# Designing a minibinder against an ABC transporter ATP-binding protein

## The starting design

The starting design is an 82-residue, four-helix minibinder set against the ATP-binding protein of a Levilactobacillus brevis ABC transporter, or possibly one domain of it.

Target sequence: MTTTLSLTHISKKYHRKPVLTDVSLQANTGDIIGISGTNGSGKTTLLKTILGFTIPDSGQIIVLNHPLSARQHFATNTGFALKDCGPLPNYSGLANLQLMAQLLKMTDMTHLPELLDLVGLTATNTTKVKHYSLGMYQRLCLAMSLVNDPQLVIWDEPENALDEAGLRQLQALLARLAEMGTTTILTSHNPTLLAHHVTRRVHLEAGRLLELPHSPGGHPWLRFGKCSYY

Starting binder: MEELIKKLGQGPYGSIYDEALSIKSKIKSGEKISEEELEKKLKLLTDWKEMFKYADEEFYEEIDEAIKALKEKLINVRKENQ

In silico complex, binder last:
């Protein structure tokens, strides 16, 4: 068991409004951590803080044994799919993966067509991303997050805009990543994903993180319809 | 000494930051760079910045400085080629 991510007493304010308050979380190799919480609870800020895109006011972040600091701002060996960044509209899906691979200084790009297949896209499709459906756009964002075979994956609502087939593909992808030892941190509003396709669940409420019980053997939310935590 | 960040495991945004530092250093050294190469680098760095457009403004300063340096170098090279 190897620690992939460690957050210790993380707090963050914007314009004197607290967004994260005393957040601590440890993730290990192969964990799939599902983060629930209402819109405005701080989920996106938490993901950006893990990635180093947002500097916390206090606390410590260690990613893959590298502390994030003023001198080393960004998480190492990570992939991410967040709502506000993504593929370039004037390029095809494959071209976008190639641009990402070039940025990452990769010398072997032969796996990129397979990565498109893995998320349900076709490598021979030359359609520019600006003509993609929302579901195709989301699938490409997931593929881009995996270009360098990262040890840590950060996904903000990866189920968004996916149809039933896309959701099944996402669930299979999560299982495959965990088997490979990849650690995944995701936010979600999907009860089935949180109940059956993560290894740990945490809840973010008003900037504070609570770990939720996980049902052994993949049991669904047994207290569905009650005032219970997810 | 120049802090070239370890390439192993670097995430995509950190890689853009490292590339911005590298470009600024190359231009500062006075190395001759063709017009075509400058145009390619400018387009790539601009495209990469657009991919990651939600980071805090302070993280963009190094990238924007590199883009500015590329634009200025390109102007000078075009004058030399006339």
């Amino acid at each position: 068991m190897t620690t992939t991510l460690s957050l210790t007493h993380i707090s963050k304010k914007y314009h004197r409004k607290p967004v994260l308050t005393d957040v601590s979380l440890q993730a290990n190799t192969g964990d799939i951590i599902g983060i629930s919480g209402t819109n405005g609870s701080g989920k996106t800020t938490l993901l950006k803080t893990i990635l180093g895109f947002t500097i916390p006011d206090s606390g410590q972040i260690i990613v893959l044994n590298h502390p994030l600091s003023a001198r080393q701002h960004f998480a190492t060996n990570t992939g991410f799919a967040l709502k506000d960044c993504g593929p370039l509209p004037n390029y095809s899906g494959l071209a976008n993966l190639q641009l990402m691979a070039q940025l990452l200084k990769m010398t072997d790009m032969t796996h990129l067509p397979e990565l498109l297949d893995l998320v349900g896209l076709t490598a021979t499709n030359t359609t520019k991303v600006k003509h993609y459906s929302l579901g195709m756009y989301q699938r490409l964002c997931l593929a881009m997050s995996l270009v360098n075979d990262p040890q840590l994956v950060i996904w903000d609502e990866p189920e968004n805009a996916l149809d039933e087939a896309g959701l099944r593909q996402l669930q299979a992808l999560l299982a495959r990543l965990a088997e490979m030892g990849t650690t995944t941190i995701l936010t979600s509003h999907n009860p089935t994903l949180l109940a059956h396709h993560v290894t740990r669940r945490v809840h973010l409420e008003a900037g504070r993180l609570l770990e939720l019980p996980h049902s052994p053997g993949g049991h669904p939310w047994l207290r569905f319809g009650k005032c219970s935590y997810y | 000494m120049e802090e070239l960040i370890k390439k192993l495991g670097q995430g995509p945004y950190g890689s853009i930051y490292d590339e911005a530092l590298s470009i600024k250093s190359k231009i500062k050294s006075g190395e001759k760079i063709s017009e075509e190469e400058l145009e390619k680098k400018l387009k790539l760095l601009t495209d990469w910045k657009e991919m990651f457009k939600y980071a805090d403004e302070e993280f963009y300063e190094e990238i924007d400085e590199a883009i500015k340096a590329l634009k200025e170098k390109l102007i000078n090279v075009r004058k030399e080629n006339q």

Every structure here is a prediction, and every verdict on binding is computed from those structures, not measured.

The binder covers a largely hydrophobic surface. Its Tyr13 and Phe59 rest on target Phe53 and Phe74, while Pro12 and Phe52 meet target Phe80 and Met100. From the third helix, Trp48 and Met51 reach the target helix bearing Leu99 and Leu103. Polar links include hydrogen bonds from binder Lys43 and Asp47 to target Tyr91, and a salt bridge from binder Glu19 to target Lys105.

Each design below applies swaps to the best binder so far, the incumbent, and is compared with it.

## Design 1: Ser15Tyr, Thr46Glu, Phe52Ile, Glu72Gln

Together these swaps are predicted to boost binding. In the second helix, Tyr15 keeps serine's contact with target Leu103 and also reaches Lys105. In the third, the smaller Ile52 gives up target Phe80 and Met100 and only grazes Leu103. Its neighbours take over, with Met51 meeting target Met100 and Tyr54 meeting Phe80. Binder positions 46 and 72 make no steady contact before or after. Repacking may explain the gain, though no single swap can be credited. This design becomes the incumbent.

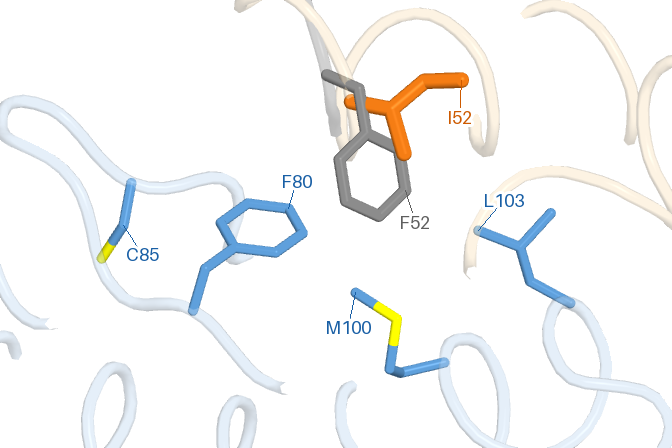
Phe52Ile beside target Phe80, Cys85, Met100 and Leu103, with the old side chain gray, the new one orange and target residues blue. These views use one predicted model apiece and draw its polar contacts as dashes; the discussion ignores those that don't recur across predictions.

## Design 2: Met51Leu, Ile67Val

This pair ranks far lower, and no reliable binding pose emerges. Met51 lies against target Leu88, Leu99 and Met100, while Ile67, in the fourth helix, has no steady target partner. Both swaps preserve hydrophobic character, and the contacts do not explain the drop.

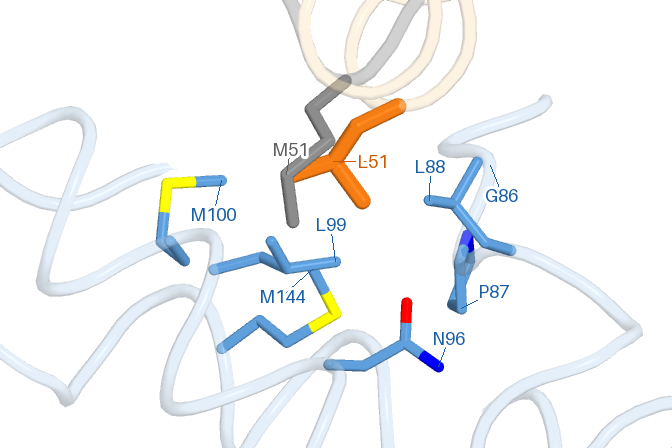
Met51Leu among target Leu88, Leu99, Met100 and Met144.

## Design 3: Gln10Tyr, Tyr15Asp, Met51Leu, Glu57Pro

The model predicts much worse binding and cannot place this binder with confidence. In the incumbent, Gln10 touches target His73 and Tyr15 covers target Leu103 and Lys105. Aspartate brings a charge next to that leucine, and proline could disturb the start of the fourth helix. Either might matter, so Leu51 cannot be singled out.

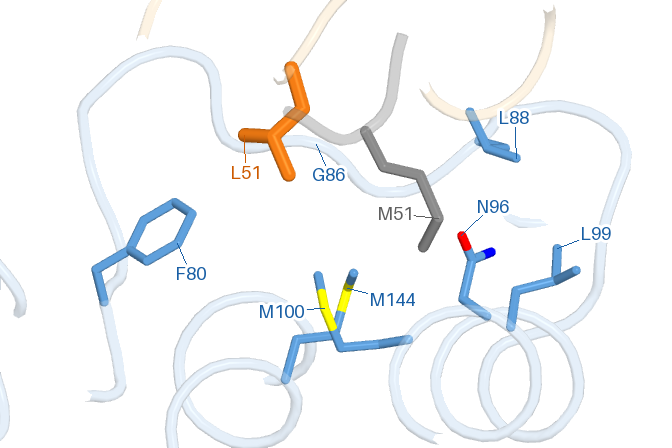
Met51Leu, overlaid on the earlier pose, near target Leu88, Leu99 and Met100.

## Design 4: Gln10Gly, Tyr15Asn, Leu44Glu, Trp48Met

These swaps are predicted to destabilize the complex markedly. Asn15 retains tyrosine's partners and adds a hydrogen bond to the backbone of target Leu103. Gly10, however, loses target His73, and Glu44 loses leucine's light touch on target Leu99 and Gln102. Met48 keeps only target Leu103. Lacking the indole NH, it cannot reproduce tryptophan's hydrogen bond to the target Leu99 backbone. The losses plausibly outweigh the new bond.

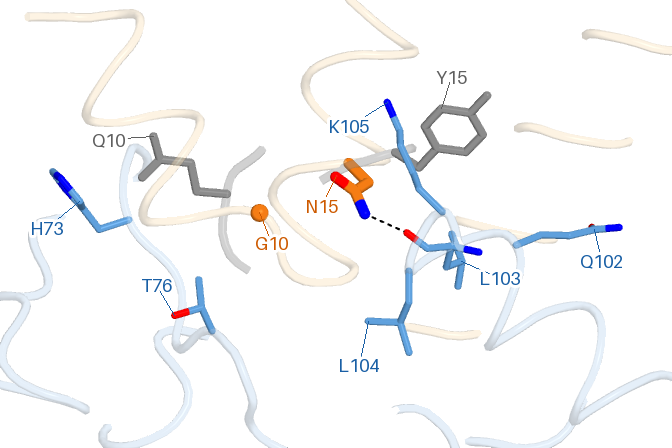
Tyr15Asn and Gln10Gly with target His73, Thr76, Leu103 and Lys105.

## Design 5: Met51Ile, Phe59Leu

Predicted binding falls sharply, leaving the pose uncertain. Isoleucine branches close to the backbone and may fit poorly among target Leu88, Leu99 and Met100. In the fourth helix, Leu59 removes an aromatic ring that lies on target Ile55 and Phe74. Two hydrophobic patches are altered at once.

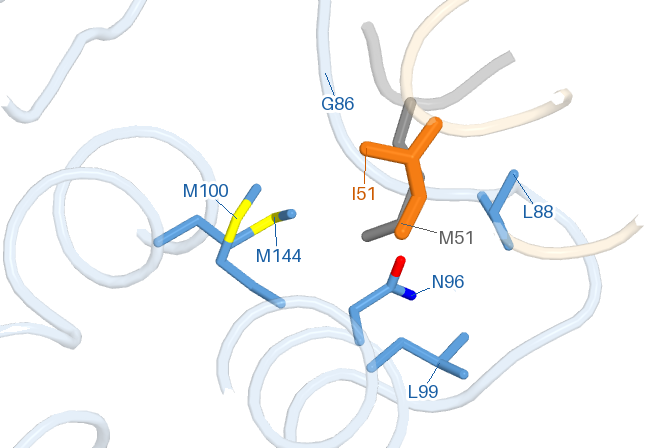
Met51Ile next to target Leu88, Leu99 and Met100.

## Design 6: Gly11Thr, Ala55Met

This design ranks well below the incumbent, with no dependable placement. Both swaps enlarge small loop residues. Gly11 skims target Phe74, Ala75 and Thr76, and Ala55 nestles against target Phe53 and Phe74. Crowding is a reasonable suspicion, as is the loss of glycine's backbone freedom.

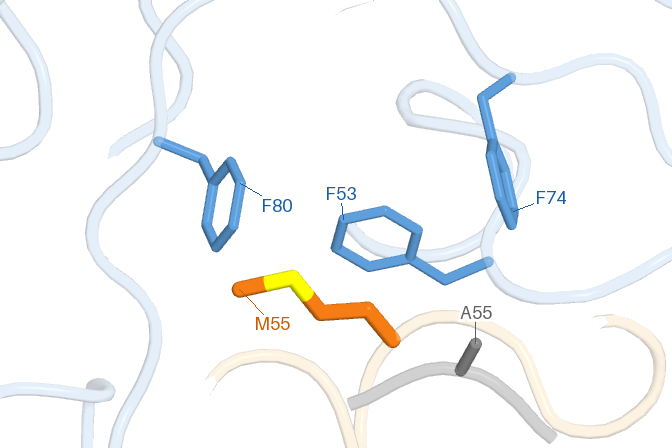
Ala55Met, superimposed on the earlier pose, by target Phe53, Phe74 and Phe80.

## Design 7: Leu4Tyr, Tyr13Trp, Trp48His, Ala55Lys

The combination is predicted to bind far worse, and its docking is unresolved. Tyr13 sits against target Phe53, Phe74 and Phe80, where tryptophan may be too bulky. Lys55 brings charge to the same aromatic patch, and His48 offers target Leu103 less surface than tryptophan does. Leu4 has no steady target contact in the incumbent.

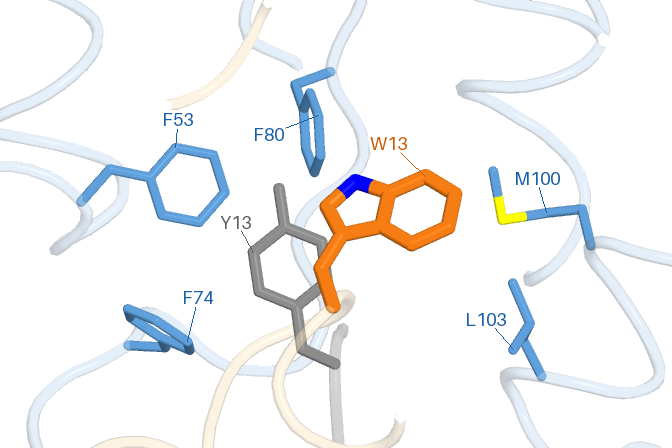
Tyr13Trp with target Phe53, Phe74, Phe80, Met100 and Leu103.

## Design 8: Tyr15Ser, Met51Leu

These two swaps are predicted to boost binding greatly. Ser15, the starting residue restored, gives up packing on target Lys105 but hydrogen-bonds to the backbone of target Gln102 and Leu103. A small hydroxyl side chain seems well suited to this helix end. Leu51 keeps methionine's partners, target Leu88, Leu99 and Met100. The binder's first helix also engages: Leu4 meets target Gln72, Leu8 meets Phe74, and the Gly9 backbone bonds to Lys105.

Leu51 also appears in designs 2 and 3, so its effect evidently depends on the swaps around it. This design is the new incumbent.

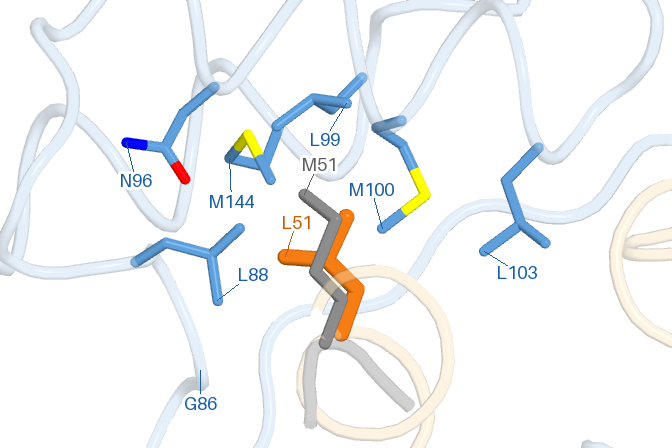
Met51Leu surrounded by target Leu88, Leu99, Met100 and Leu103.

## Design 9: Leu51Val, Ala55Ile

The pair ranks far lower and yields no trustworthy pose. Valine shortens the side chain that reaches target Leu88, Leu99 and Met100, while isoleucine adds bulk against target Phe53 and Phe74. One site may be underfilled and the other overfilled.

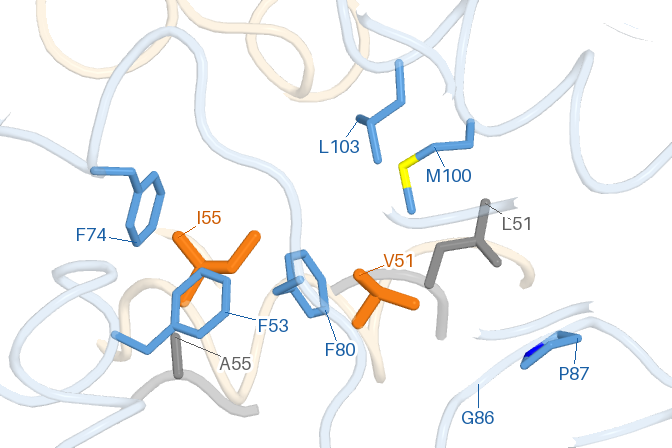
Leu51Val and Ala55Ile, laid onto the earlier pose, with target Phe53, Phe74, Phe80 and Met100.

## Design 10: Pro12Asn, Leu51Ala

A large loss of binding is predicted, and the binder's position becomes unclear. Pro12 rests on target Phe74 and Thr76 and probably stiffens its loop, whereas asparagine is polar and more flexible. Ala51 removes most of the side chain that fills the hydrophobic site around target Leu99.

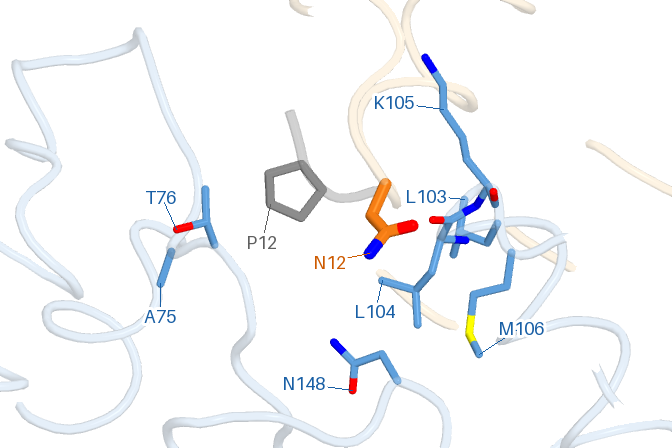
Pro12Asn, overlaid on the earlier pose, near target Ala75, Thr76 and Leu103.

## Design 11: Lys24Leu, Trp48Met, Leu51Ile, Ala55Lys

This set is predicted to diminish binding severely, and no convincing complex forms in the model. Lys24 has no steady target partner, but the other positions do. Met48 forfeits the bond to the target Leu99 backbone, Ile51 reshapes the neighbouring packing, and Lys55 puts a long, charged chain against target phenylalanines. Their shares cannot be separated.

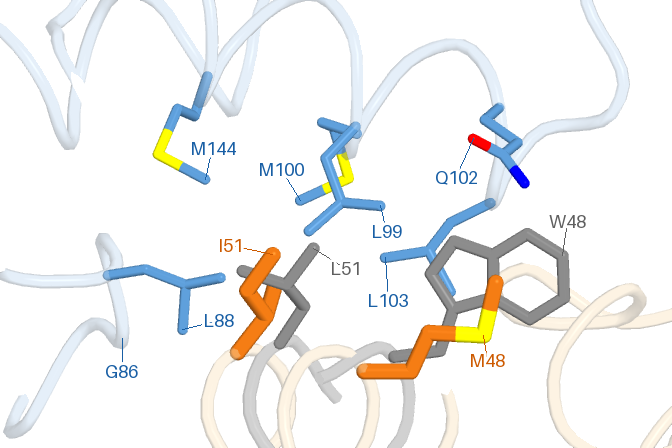
Leu51Ile and Trp48Met facing target Leu88, Leu99, Met100, Gln102 and Leu103.

## Design 12: Gln10Tyr, Ser15Met, Tyr60Glu, Ile67Val

The result ranks far lower, without a credible pose. Of these positions, only Ser15 holds the target steadily, and methionine has no hydroxyl to offer the backbone of target Gln102 and Leu103. Yet the design with Tyr15 keeps a pose, so the other swaps may contribute, perhaps through the binder's fold.

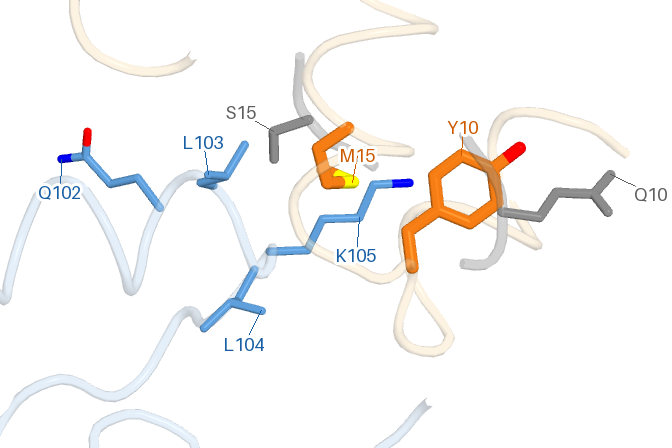
Ser15Met and Gln10Tyr, superimposed on the earlier pose, beside target Gln102, Leu103, Leu104 and Lys105.

## Design 13: Leu4Val, Lys7Ser, Pro12Phe, Glu50Ile

The complex is predicted to be much less stable, and its geometry is in doubt. Val4 and Ser7 shorten side chains near target Gln72, and Ile50 changes the residue lying on target Leu88. Phe12 replaces a compact, rigid residue against target Phe74 and Thr76, which could reshape the loop carrying binder Tyr13.

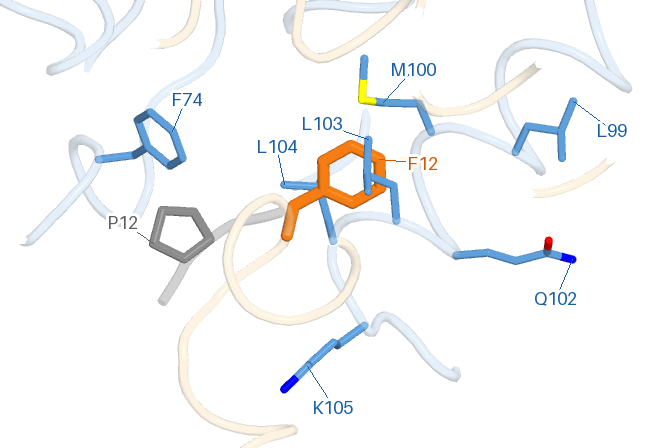
Pro12Phe, laid onto the earlier pose, with target Phe74, Met100, Leu103 and Leu104.

## Design 14: Lys7Ser, Ala55Tyr

This design is predicted to bind much worse. Ser7 touches target Arg71 where lysine brushes Gln72. Tyr55 keeps target Phe53 but loses Phe74. Binder Leu4, Gly9 and Pro12 also lose their links to target Gln72, Lys105 and Thr76, respectively. The larger ring may nudge the binder out of its seat.

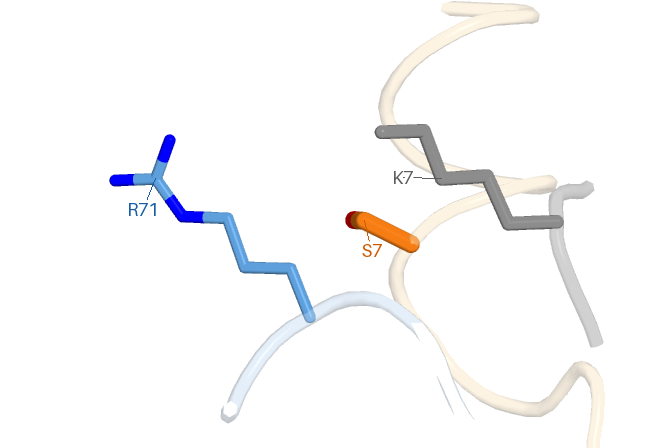
Lys7Ser near target Arg71, with the old binder laid onto the new pose.

## Design 15: Ile16Pro, Asp18Thr, Tyr54Phe, Phe59Arg

These swaps rank far below the incumbent, and the model finds no secure placement. Proline risks breaking the second helix where Ile16 meets target Leu103. Thr18 removes a salt bridge to target Lys105. Phe54 lacks the hydroxyl of a tyrosine that bonds to the backbone of target Asp84 and Gly86. Arg59 puts charge against target Ile55 and Phe74. Any could be costly.

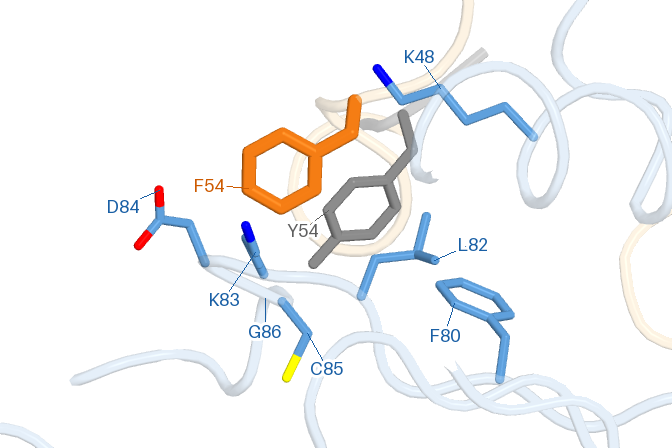
Tyr54Phe alongside target Phe80, Leu82, Asp84, Cys85 and Gly86.

## Design 16: Ser15Phe, Glu46Asp, Trp48Tyr, Tyr54Lys

Binding is predicted to weaken greatly, with the pose left undetermined. Phe15 lacks serine's hydroxyl, and Tyr48 is unlikely to match the indole's bond to target Leu99. Lys54 might pair with target Asp84, but it sacrifices a ring that packs against target Phe53, Phe80, Leu82 and Cys85. Glu46 has no steady target contact to lose.

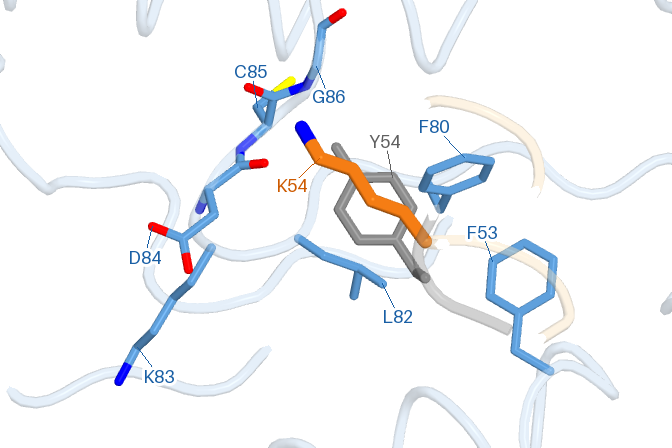
Tyr54Lys, overlaid on the earlier pose, by target Phe53, Phe80, Leu82 and Asp84.

## Design 17: Lys7Asp, Leu8Phe, Tyr13Met, Leu51Gln

The ranking drops steeply, and the binder shifts on the target. Polar Gln51 leaves target Leu99 and Met100 and only skims the loop from Cys85 to Leu88. Met13 retains target Phe53 and Phe74 but loses Phe80, Leu103 and Leu104. Phe8 moves from target Phe74 to Asn77, and Asp7 makes no steady contact. New bonds from binder Gln10 to the backbone of target His73 and Phe74 apparently cannot replace the hydrophobic packing.

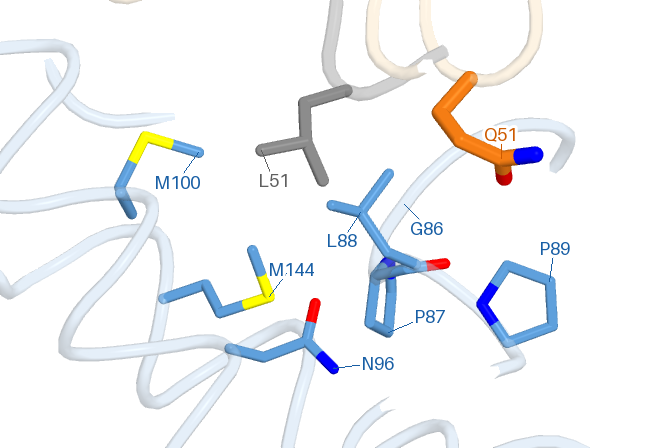
Leu51Gln with target Gly86, Pro87, Leu88 and Met100.

## Design 18: Lys7Glu, Ala55Leu

This pair is predicted to destabilize the complex substantially. Glu7 loses lysine's slight contact with target Gln72, while Leu55 keeps both target Phe53 and Phe74. Elsewhere, binder Leu4, Pro12 and Tyr17 part from target Gln72, Thr76 and Phe74, respectively. As in design 14, added bulk at position 55 may displace the binder, but both designs also alter Lys7.

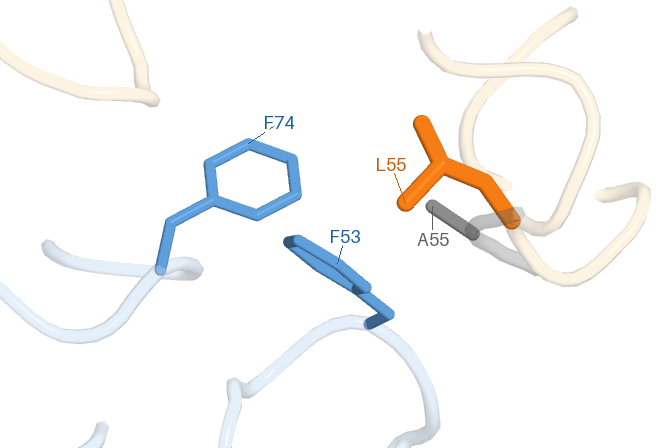
Ala55Leu against target Phe53 and Phe74.

## What this target wants from a binder

Design 8 is the best overall, with a confidently modelled interface and much better predicted binding than the start. It carries Thr46Glu, Met51Leu, Phe52Ile and Glu72Gln.

Final binder: MEELIKKLGQGPYGSIYDEALSIKSKIKSGEKISEEELEKKLKLLEDWKELIKYADEEFYEEIDEAIKALKQKLINVRKENQ

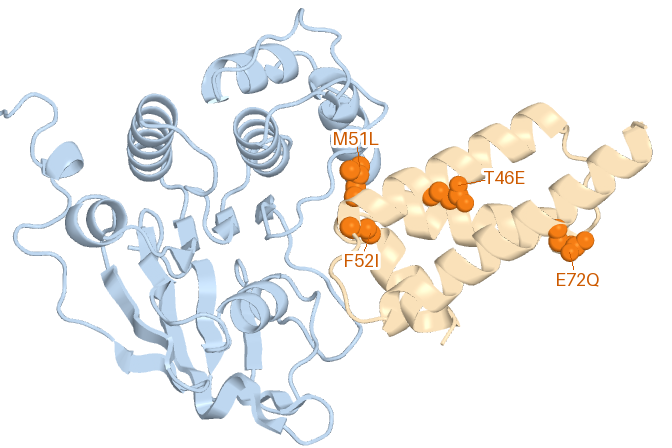
The whole final complex, with the target pale blue, the binder pale orange and side chains that differ from the start as orange spheres.

No swap is tested alone, so the lessons come from patterns. The predictions favor aromatic binder residues, Tyr13, Tyr54 and Phe59, on the patch formed by target Phe53, Phe74 and Phe80, with Tyr54 also bonding to the target backbone. Around target Leu88, Leu99, Met100 and Leu103, they favor Trp48 for its broad ring and hydrogen-bond donor, and leucine at 51 when paired with Ser15. That serine reaches the backbone at the target helix's end. At the rim, the preferred design links Asp18 to target Lys105, Lys43 and Asp47 to target Tyr91, and Asp56 to target Thr54.

The predictions also favor keeping the binder's loop residues Gly11, Pro12 and Ala55 compact. Every design that enlarges position 55 ranks far lower, even with a hydrophobic side chain. So does every design that replaces Trp48, Tyr13 or Tyr54, or puts a short, polar or beta-branched residue at 51. On this computed evidence, a binder should avoid charge on the aromatic patch and extra bulk in the loops that lie against it.